Nanobody design against a pyridoxamine 5'-phosphate oxidase family protein

The target is a pyridoxamine 5'-phosphate oxidase family protein from Parenemella sanctibonifatiensis.

Target sequence: MSQTHTRAEESGRFEQLPADECWLLLEQSAVARLAYVLAGRLELLPVTFRTYEGDGVRGLVFRTAASTRLAGLVEPTDAVVELDELDPDTATGWSVVARVRTGPAPDGVELPQPWAPGQRDVCIGLQVTSISGRIVSAPQQS

Starting nanobody, numbered sequentially and not by an antibody scheme: EVQLVESGGGLVQAGGSLRLSCVASGITLDNRFMAWYRQPPGNERDWVATIFGESQLYADSVKGRFTVSRDNAKNTLYLQMNSLEPEDTATYYCWDKKDSIWGQGTLVTVSS

All structures and binding outcomes here are computed predictions, and none comes from an experiment.

Round 1 makes N31D in CDR1 and G53P in CDR2, and the variant ranks far worse than its parent, the starting design. In the parent, Asn31 rests against target Leu24 and makes a backbone hydrogen bond to target Gln28, while Gly53 grazes target Glu21. The variant cannot be placed reliably on the target. A new negative charge near this acidic helix may be unwelcome, or proline may distort CDR2.

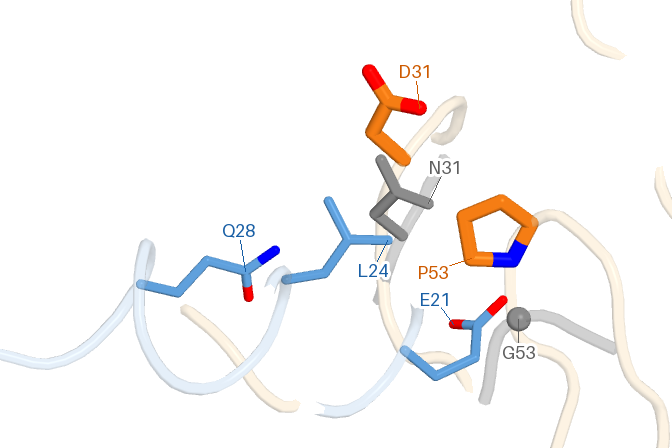
N31D and G53P beside target Glu21, Leu24 and Gln28, with old side chains in gray, new ones in orange and target residues in blue. Each close-up shows one of several predicted models, with close polar atoms joined by dashes; the text counts only contacts that most of the models share.

Round 2 tries S55P and L57M, both in CDR2, and predicted affinity falls sharply. The parent's Ser55 hydrogen-bonds to target Glu21, and its Leu57 lies against target Arg13, Phe14 and Ile135 through Ser137. No dependable binding mode emerges for the variant. Proline has neither a hydroxyl nor a backbone NH to offer the glutamate, a plausible cost, though the methionine may contribute.

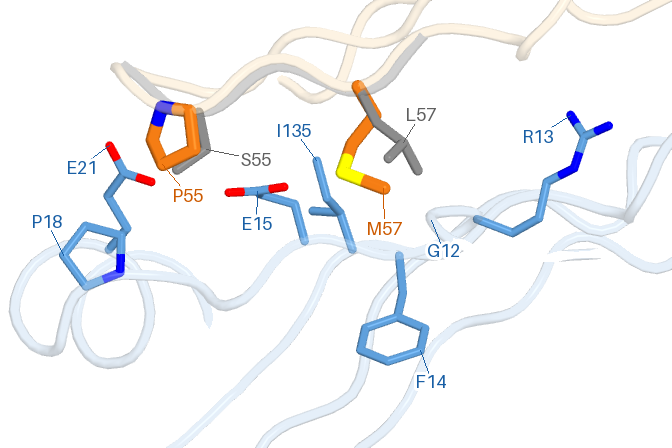
S55P and L57M laid onto the parent's pose, near target Arg13, Phe14, Glu21 and Ile135.

Round 3 changes the same positions with S55T and L57D, and the design ranks better. Thr55 keeps the hydrogen bond to target Glu21 and adds contact with target Glu15, Leu17 and Ile135, as suits a hydroxyl with a methyl group beside it. Asp57 gives up the leucine's broad packing and hydrogen-bonds to target Ser137, although it sits against the like-charged target Glu15. Elsewhere, binder Thr50 gains contact with target Ile135, while binder Trp47 loses its hydrogen bond to target Ser137 and binder Asp60 its salt bridge to target Arg13. The gains appear to outweigh the losses, and both mutations are carried forward in the new parent.

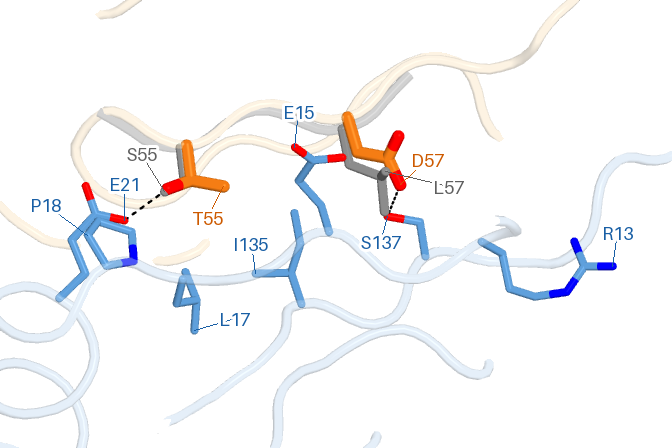
S55T and L57D among target Glu15, Leu17, Glu21, Ile135 and Ser137.

In round 4, F52V with D57G is computed to be strongly unfavorable. Phe52, in CDR2, covers Glu21, Leu24 and Leu25 on the target helix, and valine is probably too short to span that surface. Glycine also removes the side chain that meets target Glu15 and Ser137. With no trustworthy model of the complex, either loss could be responsible.

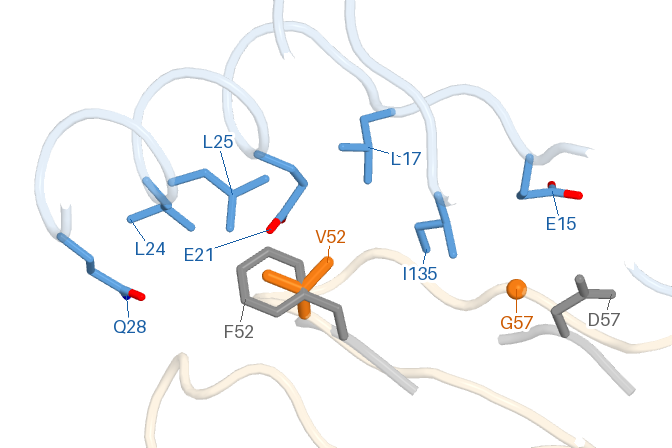
F52V and D57G with target Glu15, Glu21, Leu24 and Leu25.

Round 5 makes K97L and S100N in CDR3, and predicted affinity is much lower. The parent's Lys97 lies along target Glu85, Gly93 and Trp94, forming a salt bridge with the glutamate and a hydrogen bond to its backbone. Leu97 retains only the contact with target Trp94. Asn100 hydrogen-bonds to target Thr92, where the serine only brushed target Asp87. The nanobody also shifts on the target, and its Thr55 loses contact with target Glu15. The lost interactions and the shift may together explain the result.

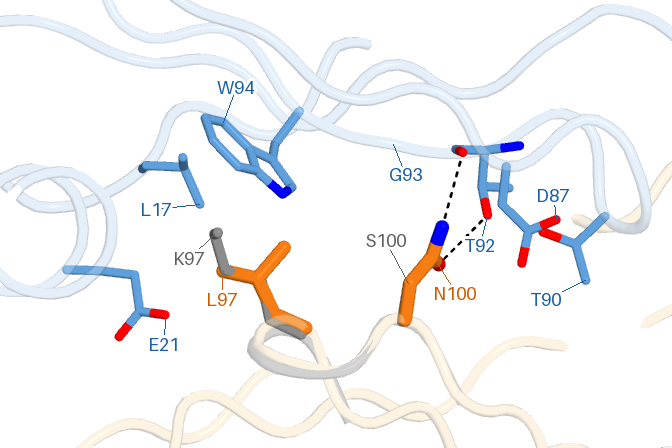
K97L and S100N, with the parent laid onto the new pose, near target Asp87, Thr92, Gly93 and Trp94.

Round 6 pairs T50N with E54Y in CDR2, and the pair is expected to hurt a great deal. In the parent, Thr50 touches target Ile135 and hydrogen-bonds to target Ser137, while Glu54 makes a backbone hydrogen bond to target Glu21. The variant has no reliable placement. Asparagine may miss the threonine's nonpolar contact, or the bulky tyrosine may disturb the loop.

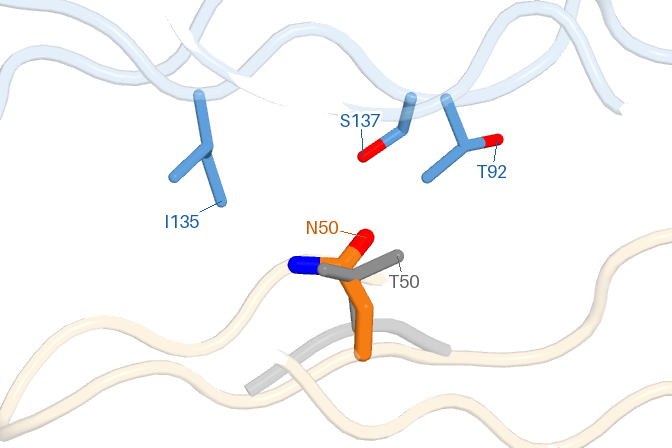
T50N laid onto the parent's pose, beside target Thr92, Ile135 and Ser137.

Round 7 introduces T55N and S100A, and the result ranks far worse. Binder Ser100 has only a glancing contact with target Asp87, whereas Thr55 both bonds to target Glu21 and fits against target Leu17 and Ile135. A polar amide may suit those greasy neighbors poorly, but the variant's complex is too uncertain to confirm this.

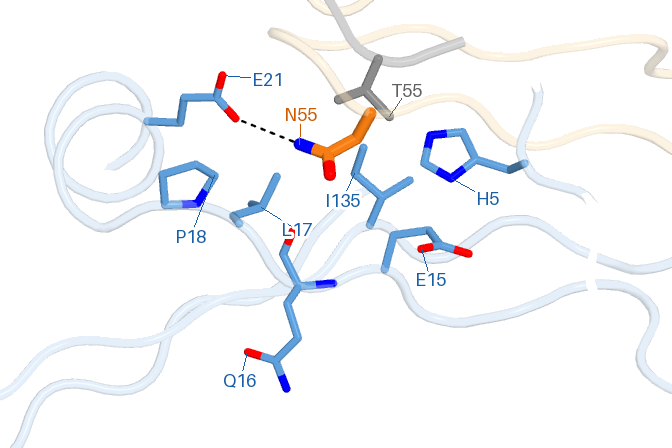
T55N with target Glu15, Leu17, Glu21 and Ile135.

With F33L and T50Q in round 8, predicted affinity falls steeply. Phe33, in CDR1, lies across target Thr92, Gly93, Trp94 and Ile135, and binder Thr50 meets the same isoleucine. Leucine lacks the flat ring that likely suits this strand surface, and glutamine may be too long for the threonine's place. No credible pose is found for the variant.

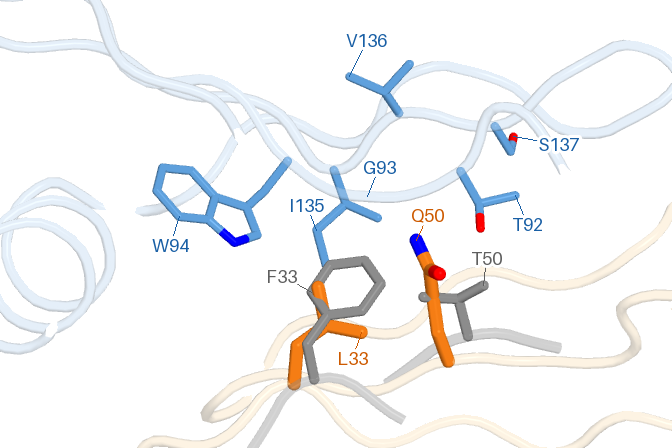
F33L and T50Q against target Thr92, Gly93, Trp94, Ile135 and Ser137.

Round 9 combines G53V with K97L, and predicted affinity rises. Val53 presses against target Glu21, which the glycine hardly reached. Leu97 gives up the lysine's salt bridge and instead contacts target Glu85 and Asp87. Binder Asp57 and Asp60 both gain salt bridges to target Arg13, although Asp57 loses its bond to target Ser137 and binder Lys63 comes close to the like-charged arginine. K97L also appeared in round 5, so its effect may depend on its partner, or the valine may supply the benefit. Neither is tested alone, and both pass into the new parent.

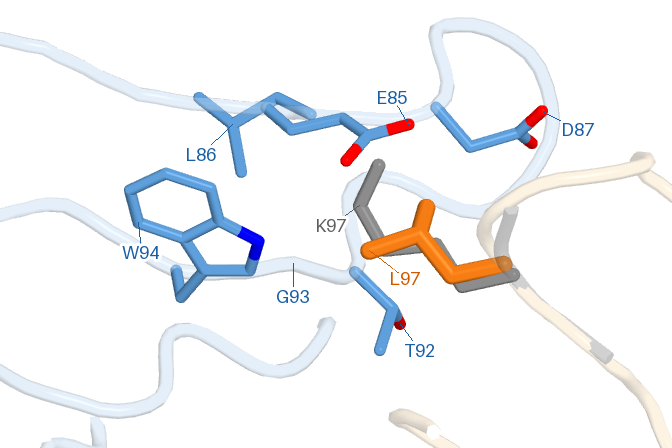
K97L near target Glu85, Asp87, Gly93 and Trp94.

Round 10 makes D57A and K98R, and predicted affinity is about unchanged. Ala57 loses the salt bridge to target Arg13 but also escapes the negative charge of target Glu15. In CDR3, Arg98 forms a salt bridge with target Glu85, which the lysine scarcely touched. Binder Asp60 loses its links to target Arg13 and Gln140, and binder Phe33 its contact with target Thr92. Gains and losses may cancel, and the parent is kept.

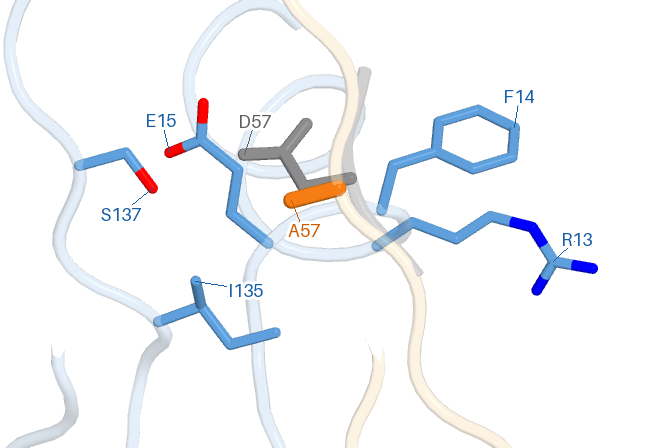
D57A with target Arg13, Glu15 and Ile135.

Round 11 tries F52I and S100A, which are computed to be unfavorable. Ile52 keeps contact with target Leu25 but trades target Glu21 and Leu24 for Trp94 and Ile135. Ala100 cannot make the hydrogen bond that Ser100 forms with target Asp87 in this parent. Hydrogen bonds from binder Asn31 to target Gln28 and from binder Tyr37 to target Thr92 also disappear. Some new packing by binder Asn31 and Val53 on the helix apparently does not compensate.

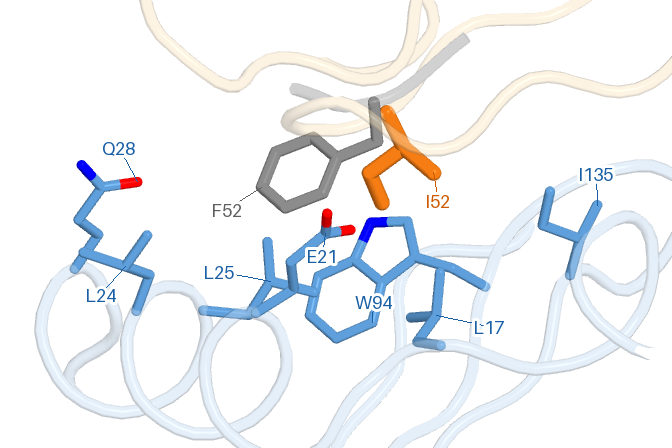
F52I among target Glu21, Leu24, Leu25, Trp94 and Ile135.

In round 12, Q56K and S100N leave the ranking about where it was. Binder position 56, in CDR2, only skims the target around Glu15 with either side chain. Asn100 loses the serine's hydrogen bond to target Asp87, and the salt bridges from binder Asp57 and Asp60 to target Arg13 go too. These polar contacts therefore seem to add little. Neither mutation is kept.

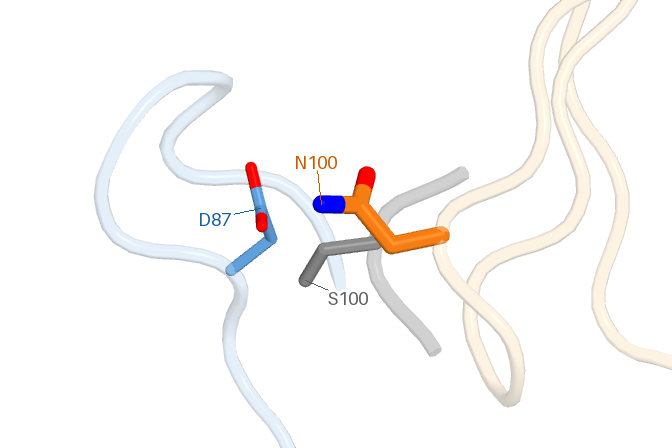
S100N beside target Asp87.

Round 13 pairs D30E with S100N, and the effect is computed to be neutral. Binder position 30, in CDR1, has no lasting contact as either acid, and Asn100 again only brushes target Asp87. Binder Tyr37 gains a hydrogen bond to the backbone of target Thr90, while binder Asp60 loses one to target Gln140. The parent stays. Leu97 and Asn100 are tolerated together here, unlike in round 5, which hints that Val53 steadies the interface.

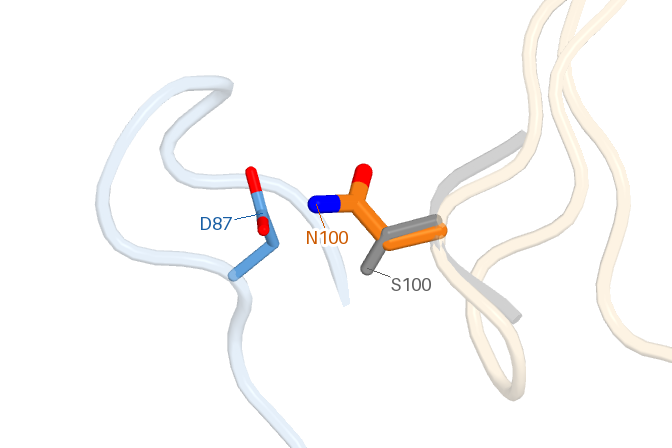
S100N and the neighboring target residue Asp87.

Round 14 makes F52D and Y58K in CDR2, and predicted affinity is far lower. Aspartate would put a negative charge beside target Glu21 and leave target Leu24 and Leu25 without their aromatic cover. Binder Tyr58 has little contact with target Arg13, but a lysine there could be repelled by it. Both explanations are inferred from the parent, since the variant settles into no convincing pose.

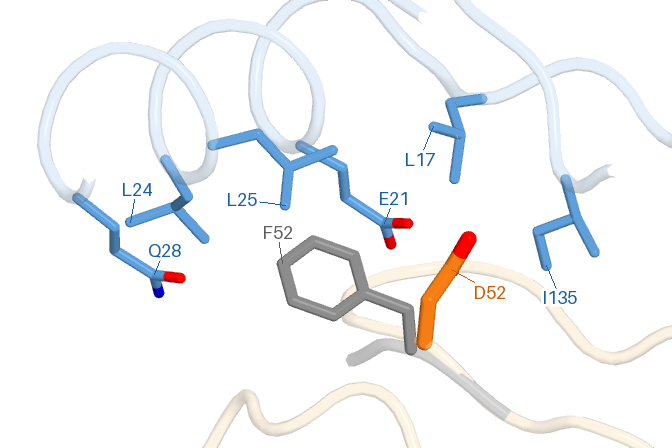
F52D laid onto the parent's pose, facing target Glu21, Leu24 and Leu25.

Round 15 brings in E54S and L97H, and the variant ranks worse. Ser54 keeps the backbone hydrogen bond to target Glu21 and adds one from its side chain. His97 contacts target Glu85 and Gly93 and bonds to the glutamate's backbone, but no longer meets target Asp87. Meanwhile binder Thr50, Asp57 and Asp60 lose polar links to target Ser137, Arg13 and Gln140, respectively. The local contacts alone do not explain the drop, and the cost may lie in these more distant losses.

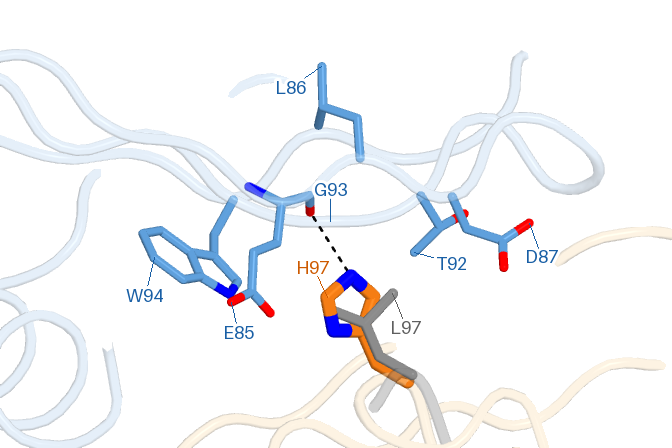
L97H with target Glu85, Asp87 and Gly93.

In round 16, F33R and V53T are expected to hurt severely. Arginine would place a flexible, charged side chain on the largely nonpolar patch around target Trp94 and Ile135. Threonine keeps the shape of binder Val53 but makes its contact with target Glu21 more polar. The arginine looks the more disruptive, though there is no reliable complex and the two are not separated.

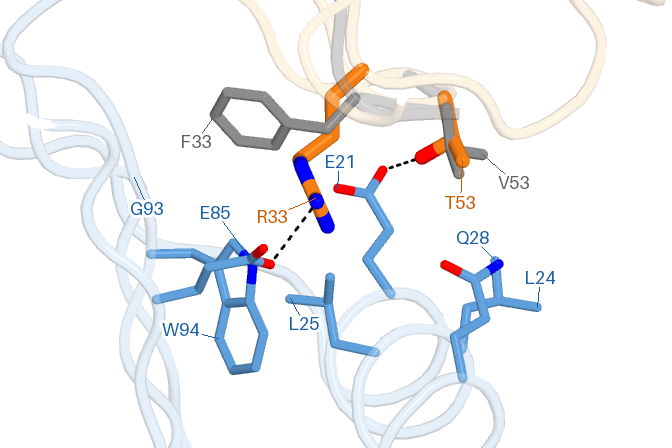
F33R and V53T near target Glu21, Leu25, Gly93 and Trp94.

Round 17 tests T55L with D57T, and predicted affinity falls a long way. Leucine cannot replace the hydrogen bond from binder Thr55 to target Glu21, and it may crowd target Leu17 and Ile135. Thr57 removes the charge that pairs with target Arg13, but losing that charge was tolerated in round 10, so position 55 is the likelier cause. The variant's placement is too uncertain to check.

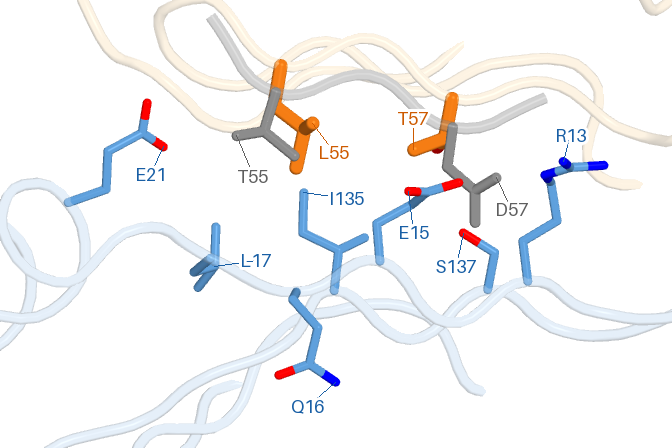
T55L and D57T among target Arg13, Glu15, Leu17, Glu21 and Ile135.

Round 18 makes F52Y and S100A, and the design ranks far worse. Tyrosine keeps the ring that covers target Glu21, Leu24 and Leu25, but its hydroxyl may find neither room nor a partner there. Alanine again removes the hydroxyl that bonds to target Asp87. Round 11 shares S100A and this parent yet retains a defined pose, which this variant lacks, so tyrosine seems less acceptable than isoleucine at binder position 52.

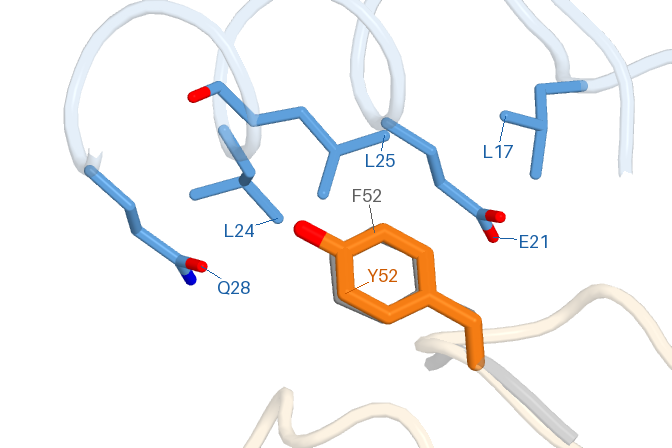
F52Y laid onto the parent's pose, with target Glu21, Leu24 and Leu25.

The best design overall is the parent from round 9, carrying G53V, S55T, L57D and K97L. It ranks far better than the starting nanobody, and its interface is predicted with confidence.

Final sequence: EVQLVESGGGLVQAGGSLRLSCVASGITLDNRFMAWYRQPPGNERDWVATIFVETQDYADSVKGRFTVSRDNAKNTLYLQMNSLEPEDTATYYCWDLKDSIWGQGTLVTVSS

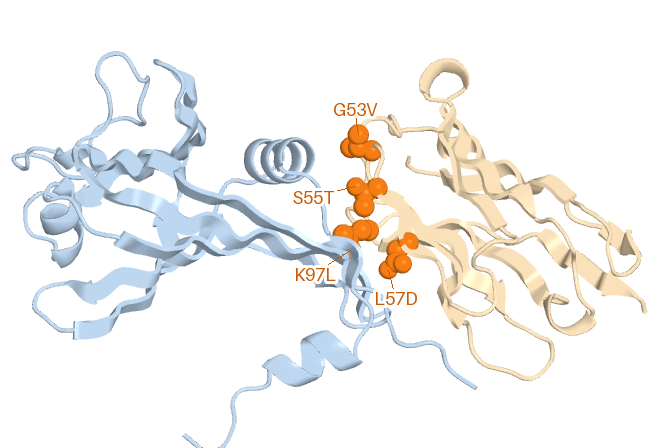
The whole final complex, with the target in pale blue, the binder in pale orange and the side chains that differ from the start as orange spheres.

The predictions favor a binder with phenylalanine at both 33 and 52, the first over the target strands around Trp94 and Ile135 and the second on the target helix at Leu24 and Leu25. Around them they favor small, branched side chains: Val53 against target Glu21, and threonines at 50 and 55, which touch target Ile135 while hydrogen-bonding to target Ser137 and Glu21, respectively. Binder Tyr37, Trp95 and Trp102 cover the area around target Thr90, but are never varied.

Charge pairing appears more negotiable. The best design has Asp57 near target Arg13 and Leu97 against target Glu85 and Asp87, yet variants lacking the arginine salt bridges rank about as well, and added hydrogen bonds do not ensure higher predicted affinity. The substitutions tried at binder positions 30, 56 and 98 are tolerated. The predictions argue against replacing either phenylalanine, putting larger side chains at 50 or 55, or introducing proline at 53 or 55. Because every round changes two residues, these preferences are inferred from pairs of mutations.